A binder to this site has to cover exposed tryptophan and leucine side chains while finding partners for the acidic and basic groups around them. The site is a largely helical surface of the hemolysin activation protein from Enterobacterales, and the binder is an antibody Fv.

Target sequence: MKTKQQWLFQLRKCGTLATLETVAERIEKRLTAEERPTFWLATDHRRAEITMKKLYDTVPANVWRYVK

Starting Fv: VH: EVQLVESGGGLVQPGGSLRLSCATSGFTFSDYLMSWVRQPPGKALEWLGFIYSEEKGGTTEYSASVKGRFSISRDNSQSILYLQMNTLRAEDSATYYCARYYWTRPARNYWGQGTSVTVSS VL: DIVMTQSPSSLAVSAGEKVTMSCKSSQSLLWSGNQRNLLAWYQQKPGQSPKLLIYWASIRESGVPDRFTGSGSGTDFTLTINGVQAEDLAVYYCKQEYGYPTFGGGTKLELK

Predicted complex (target, then binder):
């Protein structure tokens, strides 16, 4: 079972939201219900990074209102 | 199985206050954004607001119709979502639903069965 | 707030007929970041909470019969039921999530 950080490292290969959503949908289909919440945290983090055009160790709380 | 059970509804006078609770089970509550939605009898659904997960800072957002009068809070240790409603008006009469909410990914949402609030003199 | 306008407010059809209903938004729901329309359709039967049918304008939720189809983009969206059945009696709502969520006023489906 991968950690959030391991998923995030992999998802950082995605440079656009469109690519991220395509890759994430493909991966999610292979995951168990137990694995999905951690993966979703990583996809949210990467979505925030692409949206704000900045890498984060921890996404600031005020960023989340801009993430779709 | 994901379950969301609202309680605390009832009859209240205009200007009064009421606190609704939503007991949850079947998922790790603290990981999720949670929301309240209401539906007046015979009318459209209305989103009220949401509270972010702890990882996302636990902040709240509200619709203009309730901002300043309602507040959303959560108890992650008990897996309970709350809606505090103050300065109640007749137009606040509705069925109130609790939701596990994932903004823009509604396939991940779950809804409770609702609790009824009637504001009447 | 983004205003969602549904039409008609109600309609009555015979079982087996094709039904279309409209949802229009006061601004485009097409998110440029991922090229998806942030619009969902819900079915609400009497005494029940809403059930998701369609998300991102056209993607059918798991377990939803294929007689339900969503279409449209930008500001104009349509829900189509091909071959209405008795269990489809409900109010249908659209919801946008481009901004803070808002719902349309609903379309009530009745059988003749």
């Amino acid at each position: 079972m991968k950690t959030k950080q391991q998923w995030l490292f992999q998802l950082r290969k995605c440079g656009t939201l469109a690519t991220l959503e395509t890759v994430a949908e493909r991966i999610e289909k292979r995951l168990t219900a137990e694995e999905r919440p951690t993966f979703w945290l990583a996809t949210d983090h990467r979505r925030a990074e692409i949206t704000m055009k900045k890498l984060y160790d921890t996404v600031p709380a005020n960023v989340w209102r801009y993430v779709k | 199985e994901v379950q969301l059970v609202e309680s605390g509804g009832g009859l209240v006078q205009p200007g009064g206050s009421l606190r609704l609770s939503c007991a949850t089970s079947g998922f790790t509550f603290s990981d999720y954004l949670m929301s309240w939605v209401r539906q007046p009898p015979g009318k459209a659904l209305e989103w009220l607001g949401f509270i972010y997960s702890e990882e996302k800072g636990g902040t709240t957002e509200y619709s203009a119709s309730v901002k300043g009068r309602f507040s959303i809070s959560r108890d992650n240790s008990q897996s309970i979502l709350y809606l505090q409603m103050n300065t109640l008006r007749a137009e606040d009469s509705a069925t109130y639903y609790c939701a596990r909410y994932y903004w823009t990914r509604p396939a991940r949402n779950y809804w409770g069965q609702g609790t009824s609030v009637t504001v009447s003199s | 707030d983004i205003v969602m306008t549904q039409s008609p407010s109600s309609l009555a059809v015979s079982a087996g007929e094709k039904v279309t209903m409209s949802c229009k938004s006061s601004q485009s729901l097409l998110w440029s970041g991922n090229q998806r329309n942030l619009l969902a359709w819900y079915q609400q039967k009497p005494g029940q909470s809403p059930k998701l049918l369609i998300y991102w304008a056209s993607i059918r939720e798991s377990g939803v019969p294929d007689r339900f189809t969503g279409s449209g983009s930008g500001t104009d969206f349509t829900l189509t039921i091909n071959g209405v059945q008795a269990e489809d009696l409900a109010v249908y709502y659209c919801k946008q999530e481009y901004g803070y969520p808002t719902f349309g006023g609903g379309t009530k489906l009745e059988l003749k």

All structures and effects on binding come from computed models of the complex, not from measurement. H: and L: mark heavy- and light-chain residues, numbered sequentially along each chain; unprefixed residues are the target's. Each mutant is compared with the reference, the best design so far.

## Mutant 1

With H:Y52G, H:K56L, H:R108K and L:W56F, predicted affinity falls sharply. In the reference, CDR-H2 residues H:Y52 and H:K56 lie against W64, H:K56 forms a salt bridge with D44, and H:R108 pairs with E28; L:W56 has no stable contact. The mutant cannot be placed reliably. Losing a ring and a charge could explain this, but no substitution is isolated.

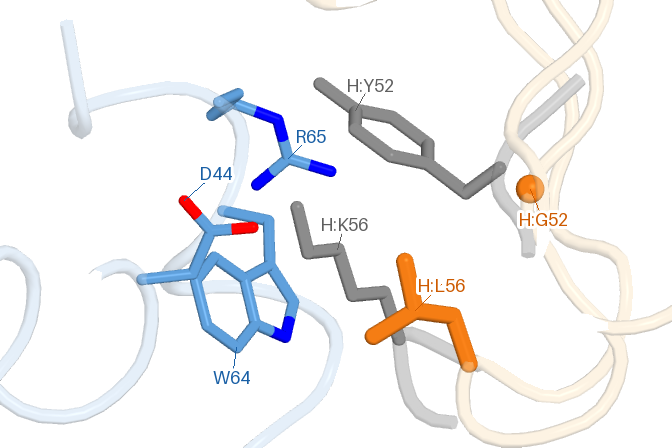
H:K56L and H:Y52G on the reference pose near D44, W64 and R65, with old side chains gray, new ones orange and target residues blue. The close-ups each come from a single predicted structure, whose polar contacts are dashed; the description keeps to bonds found in a majority of the models.

## Mutant 2

H:P106A, in CDR-H3, brings a large fall in predicted affinity. The proline makes no lasting target contact, yet the binding mode becomes uncertain without it. Contacts do not explain this; its rigid ring may help shape the loop in this background.

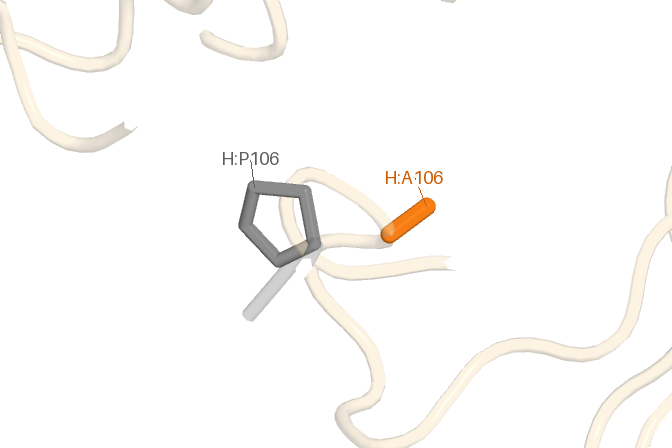
H:P106A on the reference pose, with no target residue close enough to draw.

## Mutant 3

Predicted affinity falls with H:K56S in CDR-H2. Serine trades the D44 salt bridge and W64 packing for a hydrogen bond to the V59 backbone. The Fv shifts, gaining contact with A61, but H:Y32 moves from W40 to L41 and H:Y102 loses its hydrogen bond to D44. Taking these polar partners from D44 may outweigh the gains.

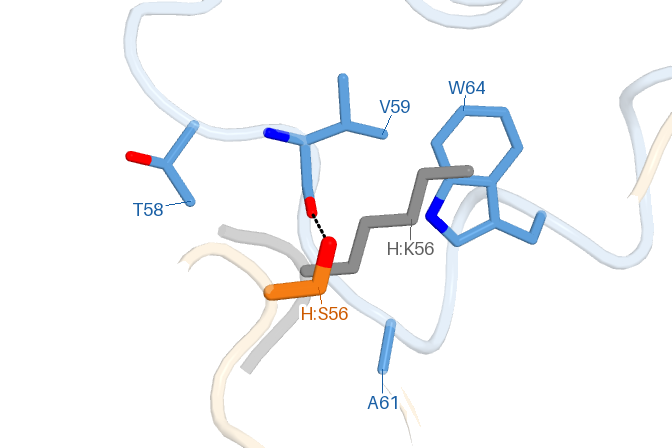
H:K56S near T58, V59, A61 and W64, with the old binder overlaid on the new pose.

## Mutant 4

Combining H:Y32W, H:Y52W, L:Y55Q and L:E97D makes predicted affinity rise. The new tryptophans, in CDR-H1 and CDR-H2, keep the tyrosines' contacts with W40 and W64 respectively, perhaps burying more surface. Neither light-chain position touches the target consistently. Elsewhere, H:T104 gains a hydrogen bond to the K68 backbone, while some packing against L41 and W40 is lost. Credit cannot be divided, and all four substitutions enter the reference.

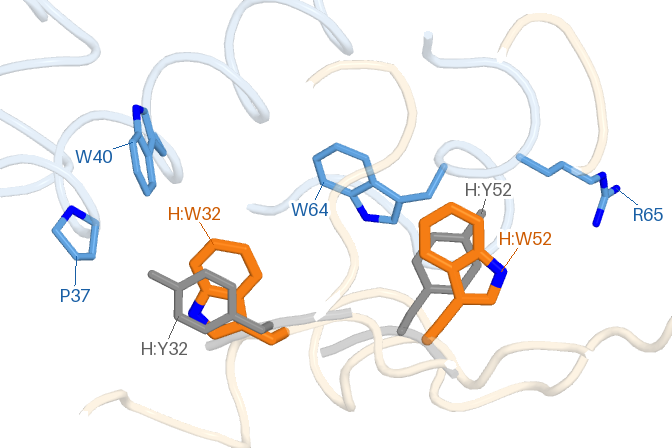
H:Y52W and H:Y32W with P37, W40, W64 and R65.

## Mutant 5

H:K56S is repeated on the new reference, and predicted affinity rises. The D44 salt bridge goes again, but the serine now hydrogen-bonds to W64 and the backbones of V59 and A61. As the Fv shifts, H:W32 leaves W40 for P37 and L41, and H:W52 reaches A61. This time H:Y102 keeps its bond to D44, which may help explain why the same substitution gives the opposite result. Serine is carried forward.

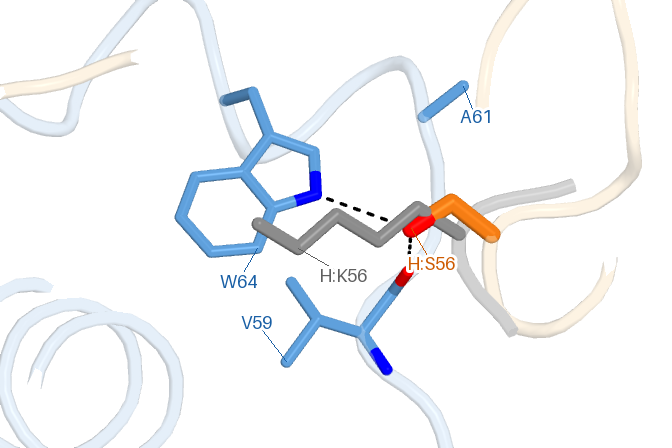
H:K56S near V59, A61 and W64, with the old binder overlaid on the new pose.

## Mutant 6

H:S56T with H:R108P produces a steep fall in predicted affinity, and no dependable complex emerges. Threonine adds a methyl group where serine meets the target backbone. Proline cannot reproduce the arginine's salt bridge to E28, and it constrains CDR-H3. Either could be responsible.

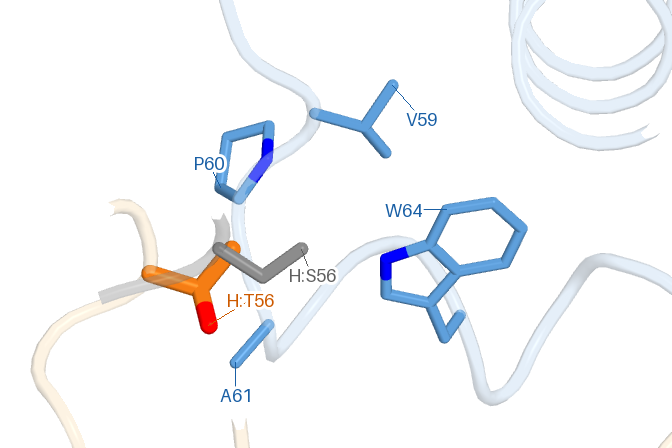
H:S56T on the reference pose beside V59, P60, A61 and W64.

## Mutant 7

After the CDR-H3 charge reversal H:R105E, predicted affinity falls far. Arginine pairs with E21 and hydrogen-bonds to the K68 backbone, despite lying near the positive R47. Glutamate might suit R47 but would probably repel E21, although the mutant's placement is too uncertain to confirm this.

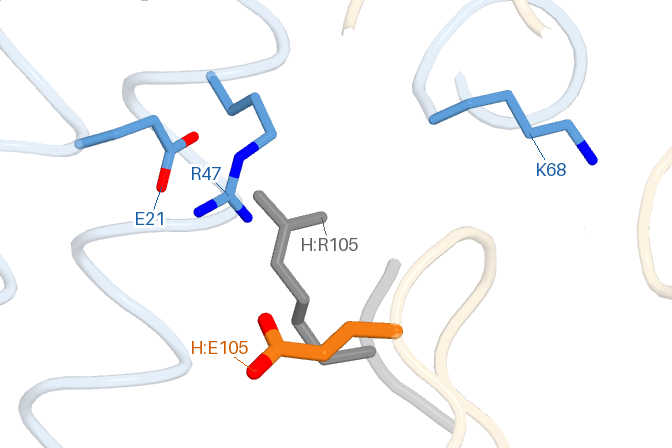
H:R105E on the reference pose with E21, R47 and K68.

## Mutant 8

Predicted affinity falls heavily with H:W103E, L:W31M, L:N34Q and L:L38D. In the reference, H:W103 rests against W64 and hydrogen-bonds to the W64 and V67 backbones, while the CDR-L1 residues gather around the terminal K68. No convincing arrangement survives, possibly because so much nonpolar surface is removed at once.

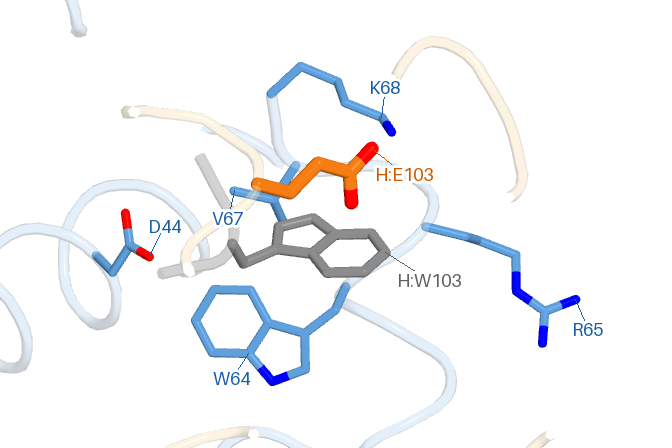
H:W103E on the reference pose with D44, W64, R65, V67 and K68.

## Mutant 9

H:S56G, H:Y102F, H:T104I and L:Y98M together cause a large fall in predicted affinity. Each removes a hydroxyl group. In the reference, H:Y102 and H:T104 hydrogen-bond to D44, while H:S56 and L:Y98 bond to the target backbone. Surrounding D44 with nonpolar groups is plausibly costly, but there is no trustworthy model of this complex.

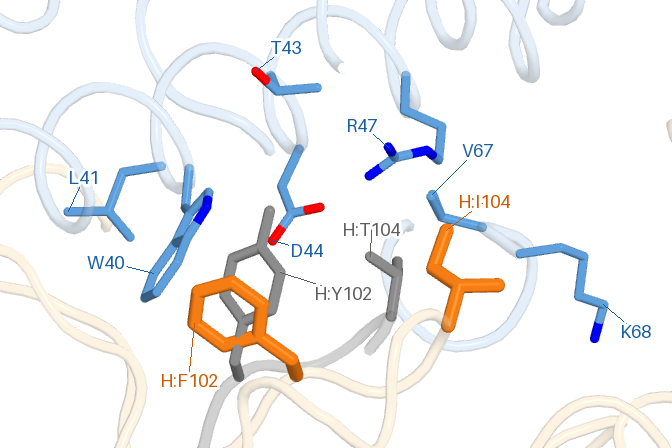
H:T104I and H:Y102F among W40, D44, R47, V67 and K68.

## Mutant 10

With H:A107G in CDR-H3, predicted affinity rises. Neither residue holds a target contact, but nearby H:W103 gains packing against V67. Glycine may give the loop freedom to settle more closely, and it joins the reference.

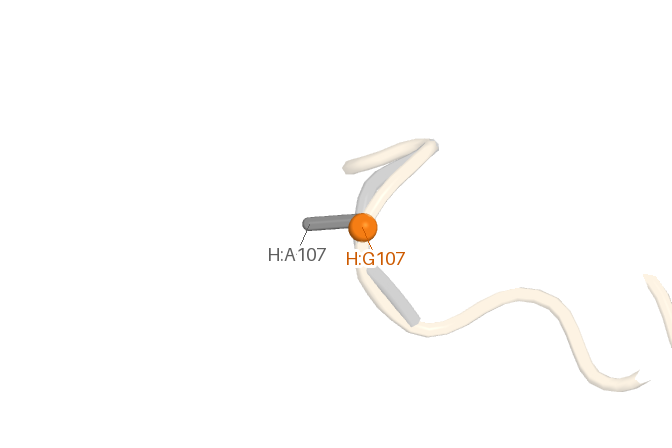
H:A107G, with no target residue within drawing range.

## Mutant 11

A steep fall in predicted affinity follows H:R100G and H:R108G, both in CDR-H3. H:R100 only grazes P37 and W40, whereas H:R108 pairs with E28 and lies against W40. Glycines remove these side chains and may loosen the loop, leaving the docking unresolved.

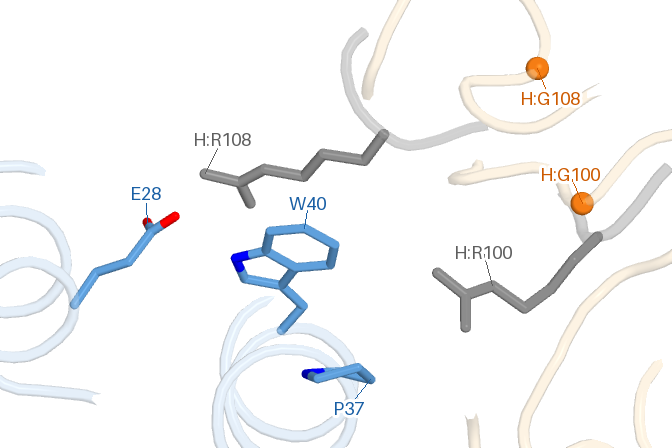
H:R108G and H:R100G on the reference pose with E28, P37 and W40.

## Mutant 12

For H:W32V, H:E55D, H:Y102M and H:R108N, predicted affinity falls sharply. The set shrinks the cover over P37 and L41, shortens the partner of K4, and removes both the hydroxyl near D44 and the charge facing E28. The Fv finds no clear position, and the individual costs cannot be separated.

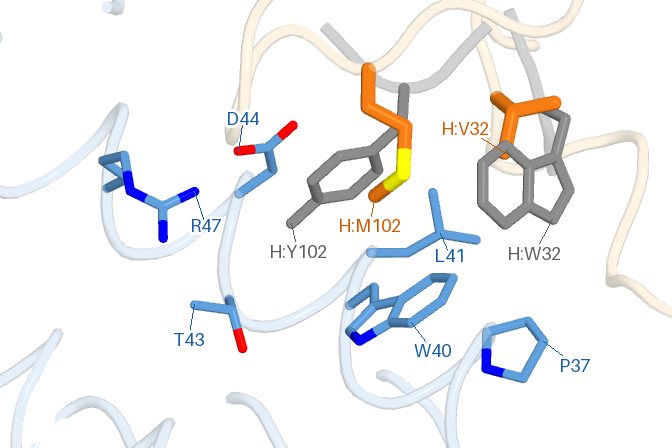
H:Y102M and H:W32V on the reference pose near P37, W40, L41 and D44.

## Mutant 13

H:E55D and H:T59G, in CDR-H2, leave predicted affinity essentially unchanged. Aspartate keeps the K4 salt bridge but loses packing against T58, and glycine gives up a glancing contact with A61. Those lost contacts appear to matter little. The reference stays.

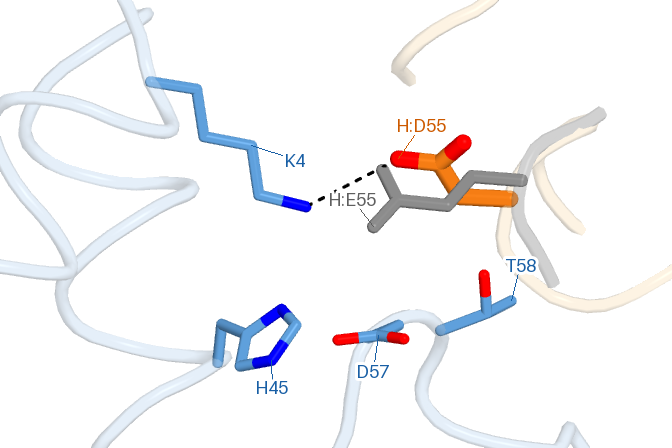
H:E55D with K4, H45, D57 and T58.

## Mutant 14

Predicted affinity rises when H:P106A is paired with L:L38E. The alanine, like the proline, has no persistent target contact. The CDR-L1 glutamate lies against K68 as leucine did; its charge may complement the lysine, though no salt bridge is modelled. Alanine may now be tolerated because of neighbouring H:G107 or other changes since mutant 2. Both substitutions are kept, their separate effects unknown.

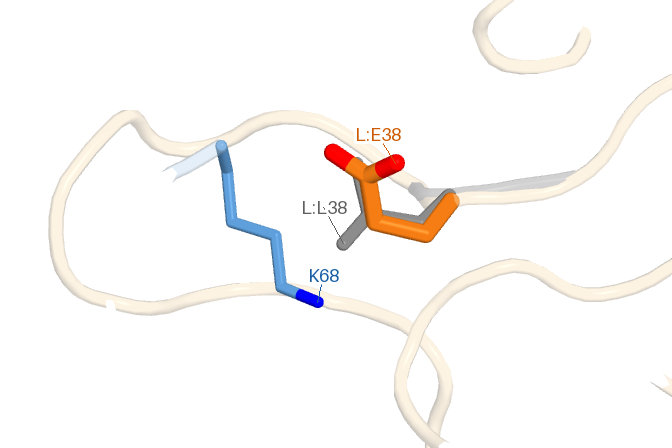
L:L38E beside K68.

## Mutant 15

With H:T59Y and H:T104Y, predicted affinity falls a long way. H:Y59 still only brushes A61. H:Y104 stays against R47 and K68 but loses threonine's hydrogen bonds to D44 and R47, and H:Y102 also loses its bond to D44. The ring at H:104 is the likelier cause, as it may be too bulky for this polar cluster.

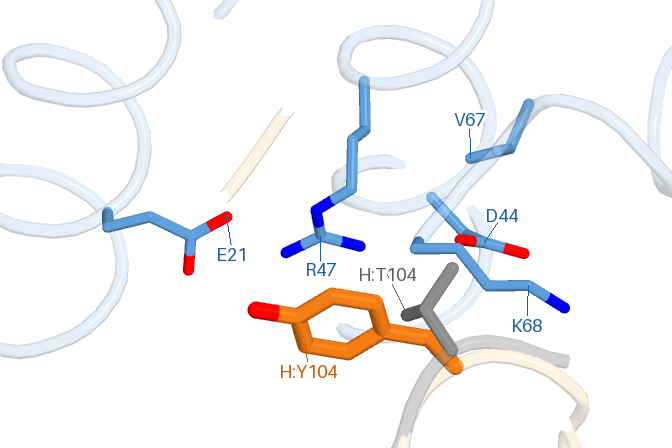
H:T104Y with E21, D44, R47, V67 and K68.

## Mutant 16

Predicted affinity holds about level after H:D31G in CDR-H1. Packing against L41 dwindles to a light touch, suggesting that aspartate gains little from this nonpolar neighbour. The substitution is not kept.

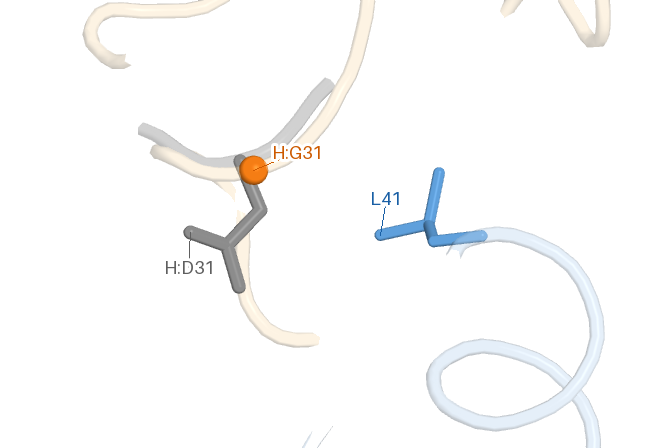
H:D31G beside L41.

## Mutant 17

H:Y102L alone gives a large fall in predicted affinity. Leucine still contacts W40 and D44, but the hydrogen bonds to D44 and the W40 backbone disappear. Nonpolar contact by itself seems insufficient at this CDR-H3 position.

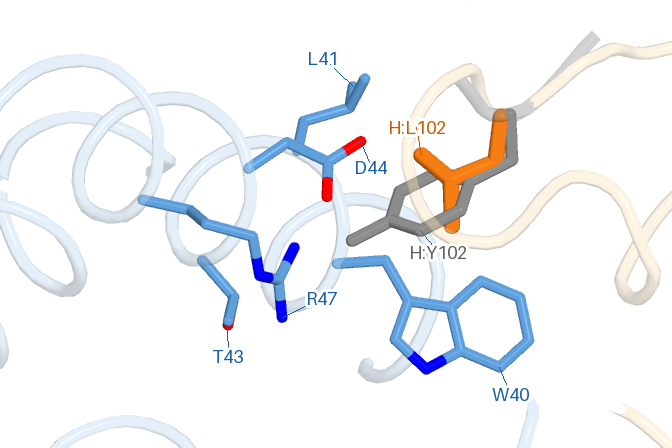
H:Y102L with W40, L41, T43, D44 and R47.

## Mutant 18

With H:R108K, predicted affinity falls. Lysine preserves the positive charge and the W40 contact but loses the E28 salt bridge. Arginine's longer reach and broad guanidinium group probably let it engage both partners. The reference keeps arginine.

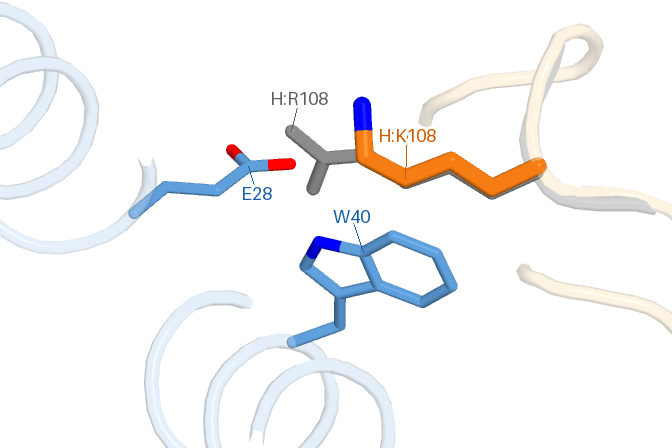
H:R108K with E28 and W40.

## What the predictions favor

The best design is mutant 14, with predicted affinity far above the start and a confidently modelled interface. It carries H:Y32W, H:Y52W, H:K56S, H:P106A, H:A107G, L:L38E, L:Y55Q and L:E97D.

Final Fv: VH: EVQLVESGGGLVQPGGSLRLSCATSGFTFSDWLMSWVRQPPGKALEWLGFIWSEESGGTTEYSASVKGRFSISRDNSQSILYLQMNTLRAEDSATYYCARYYWTRAGRNYWGQGTSVTVSS VL: DIVMTQSPSSLAVSAGEKVTMSCKSSQSLLWSGNQRNELAWYQQKPGQSPKLLIQWASIRESGVPDRFTGSGSGTDFTLTINGVQAEDLAVYYCKQDYGYPTFGGGTKLELK

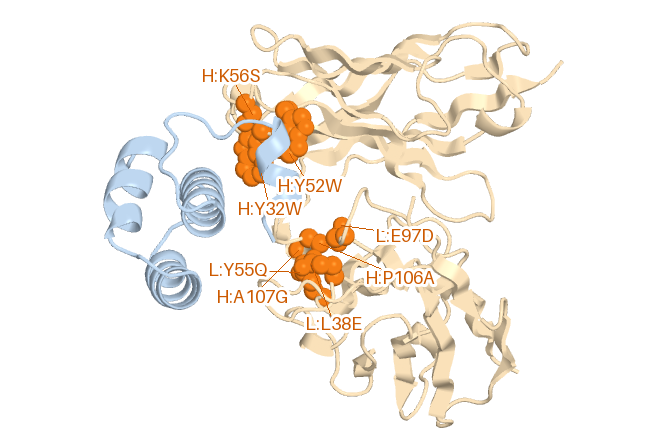
The final complex, with the target pale blue, the binder pale orange and side chains changed from the start as orange spheres.

The predictions favor a CDR-H3 that supplies hydrogen bonds around D44, through tyrosine at H:102 and a compact threonine at H:104. Arginines at H:105 and H:108 meet E21 and E28, and H:W103 covers W64 and V67. Glycine at H:107 appears to help indirectly.

Around this core, the favored design has tryptophans at H:32, over P37 and L41, and at H:52, over A61 and W64, with L:W31 and L:E38 beside K68. These positions are tested only in combinations. Serine at H:56 reaches the V59 backbone, but helps only in the later background. H:31 can shrink, and H:55 appears to accept either acidic residue opposite K4.

The models argue against stripping hydroxyls near D44, adding bulk at H:104, reversing the charge at H:105, or replacing H:R108, even with lysine.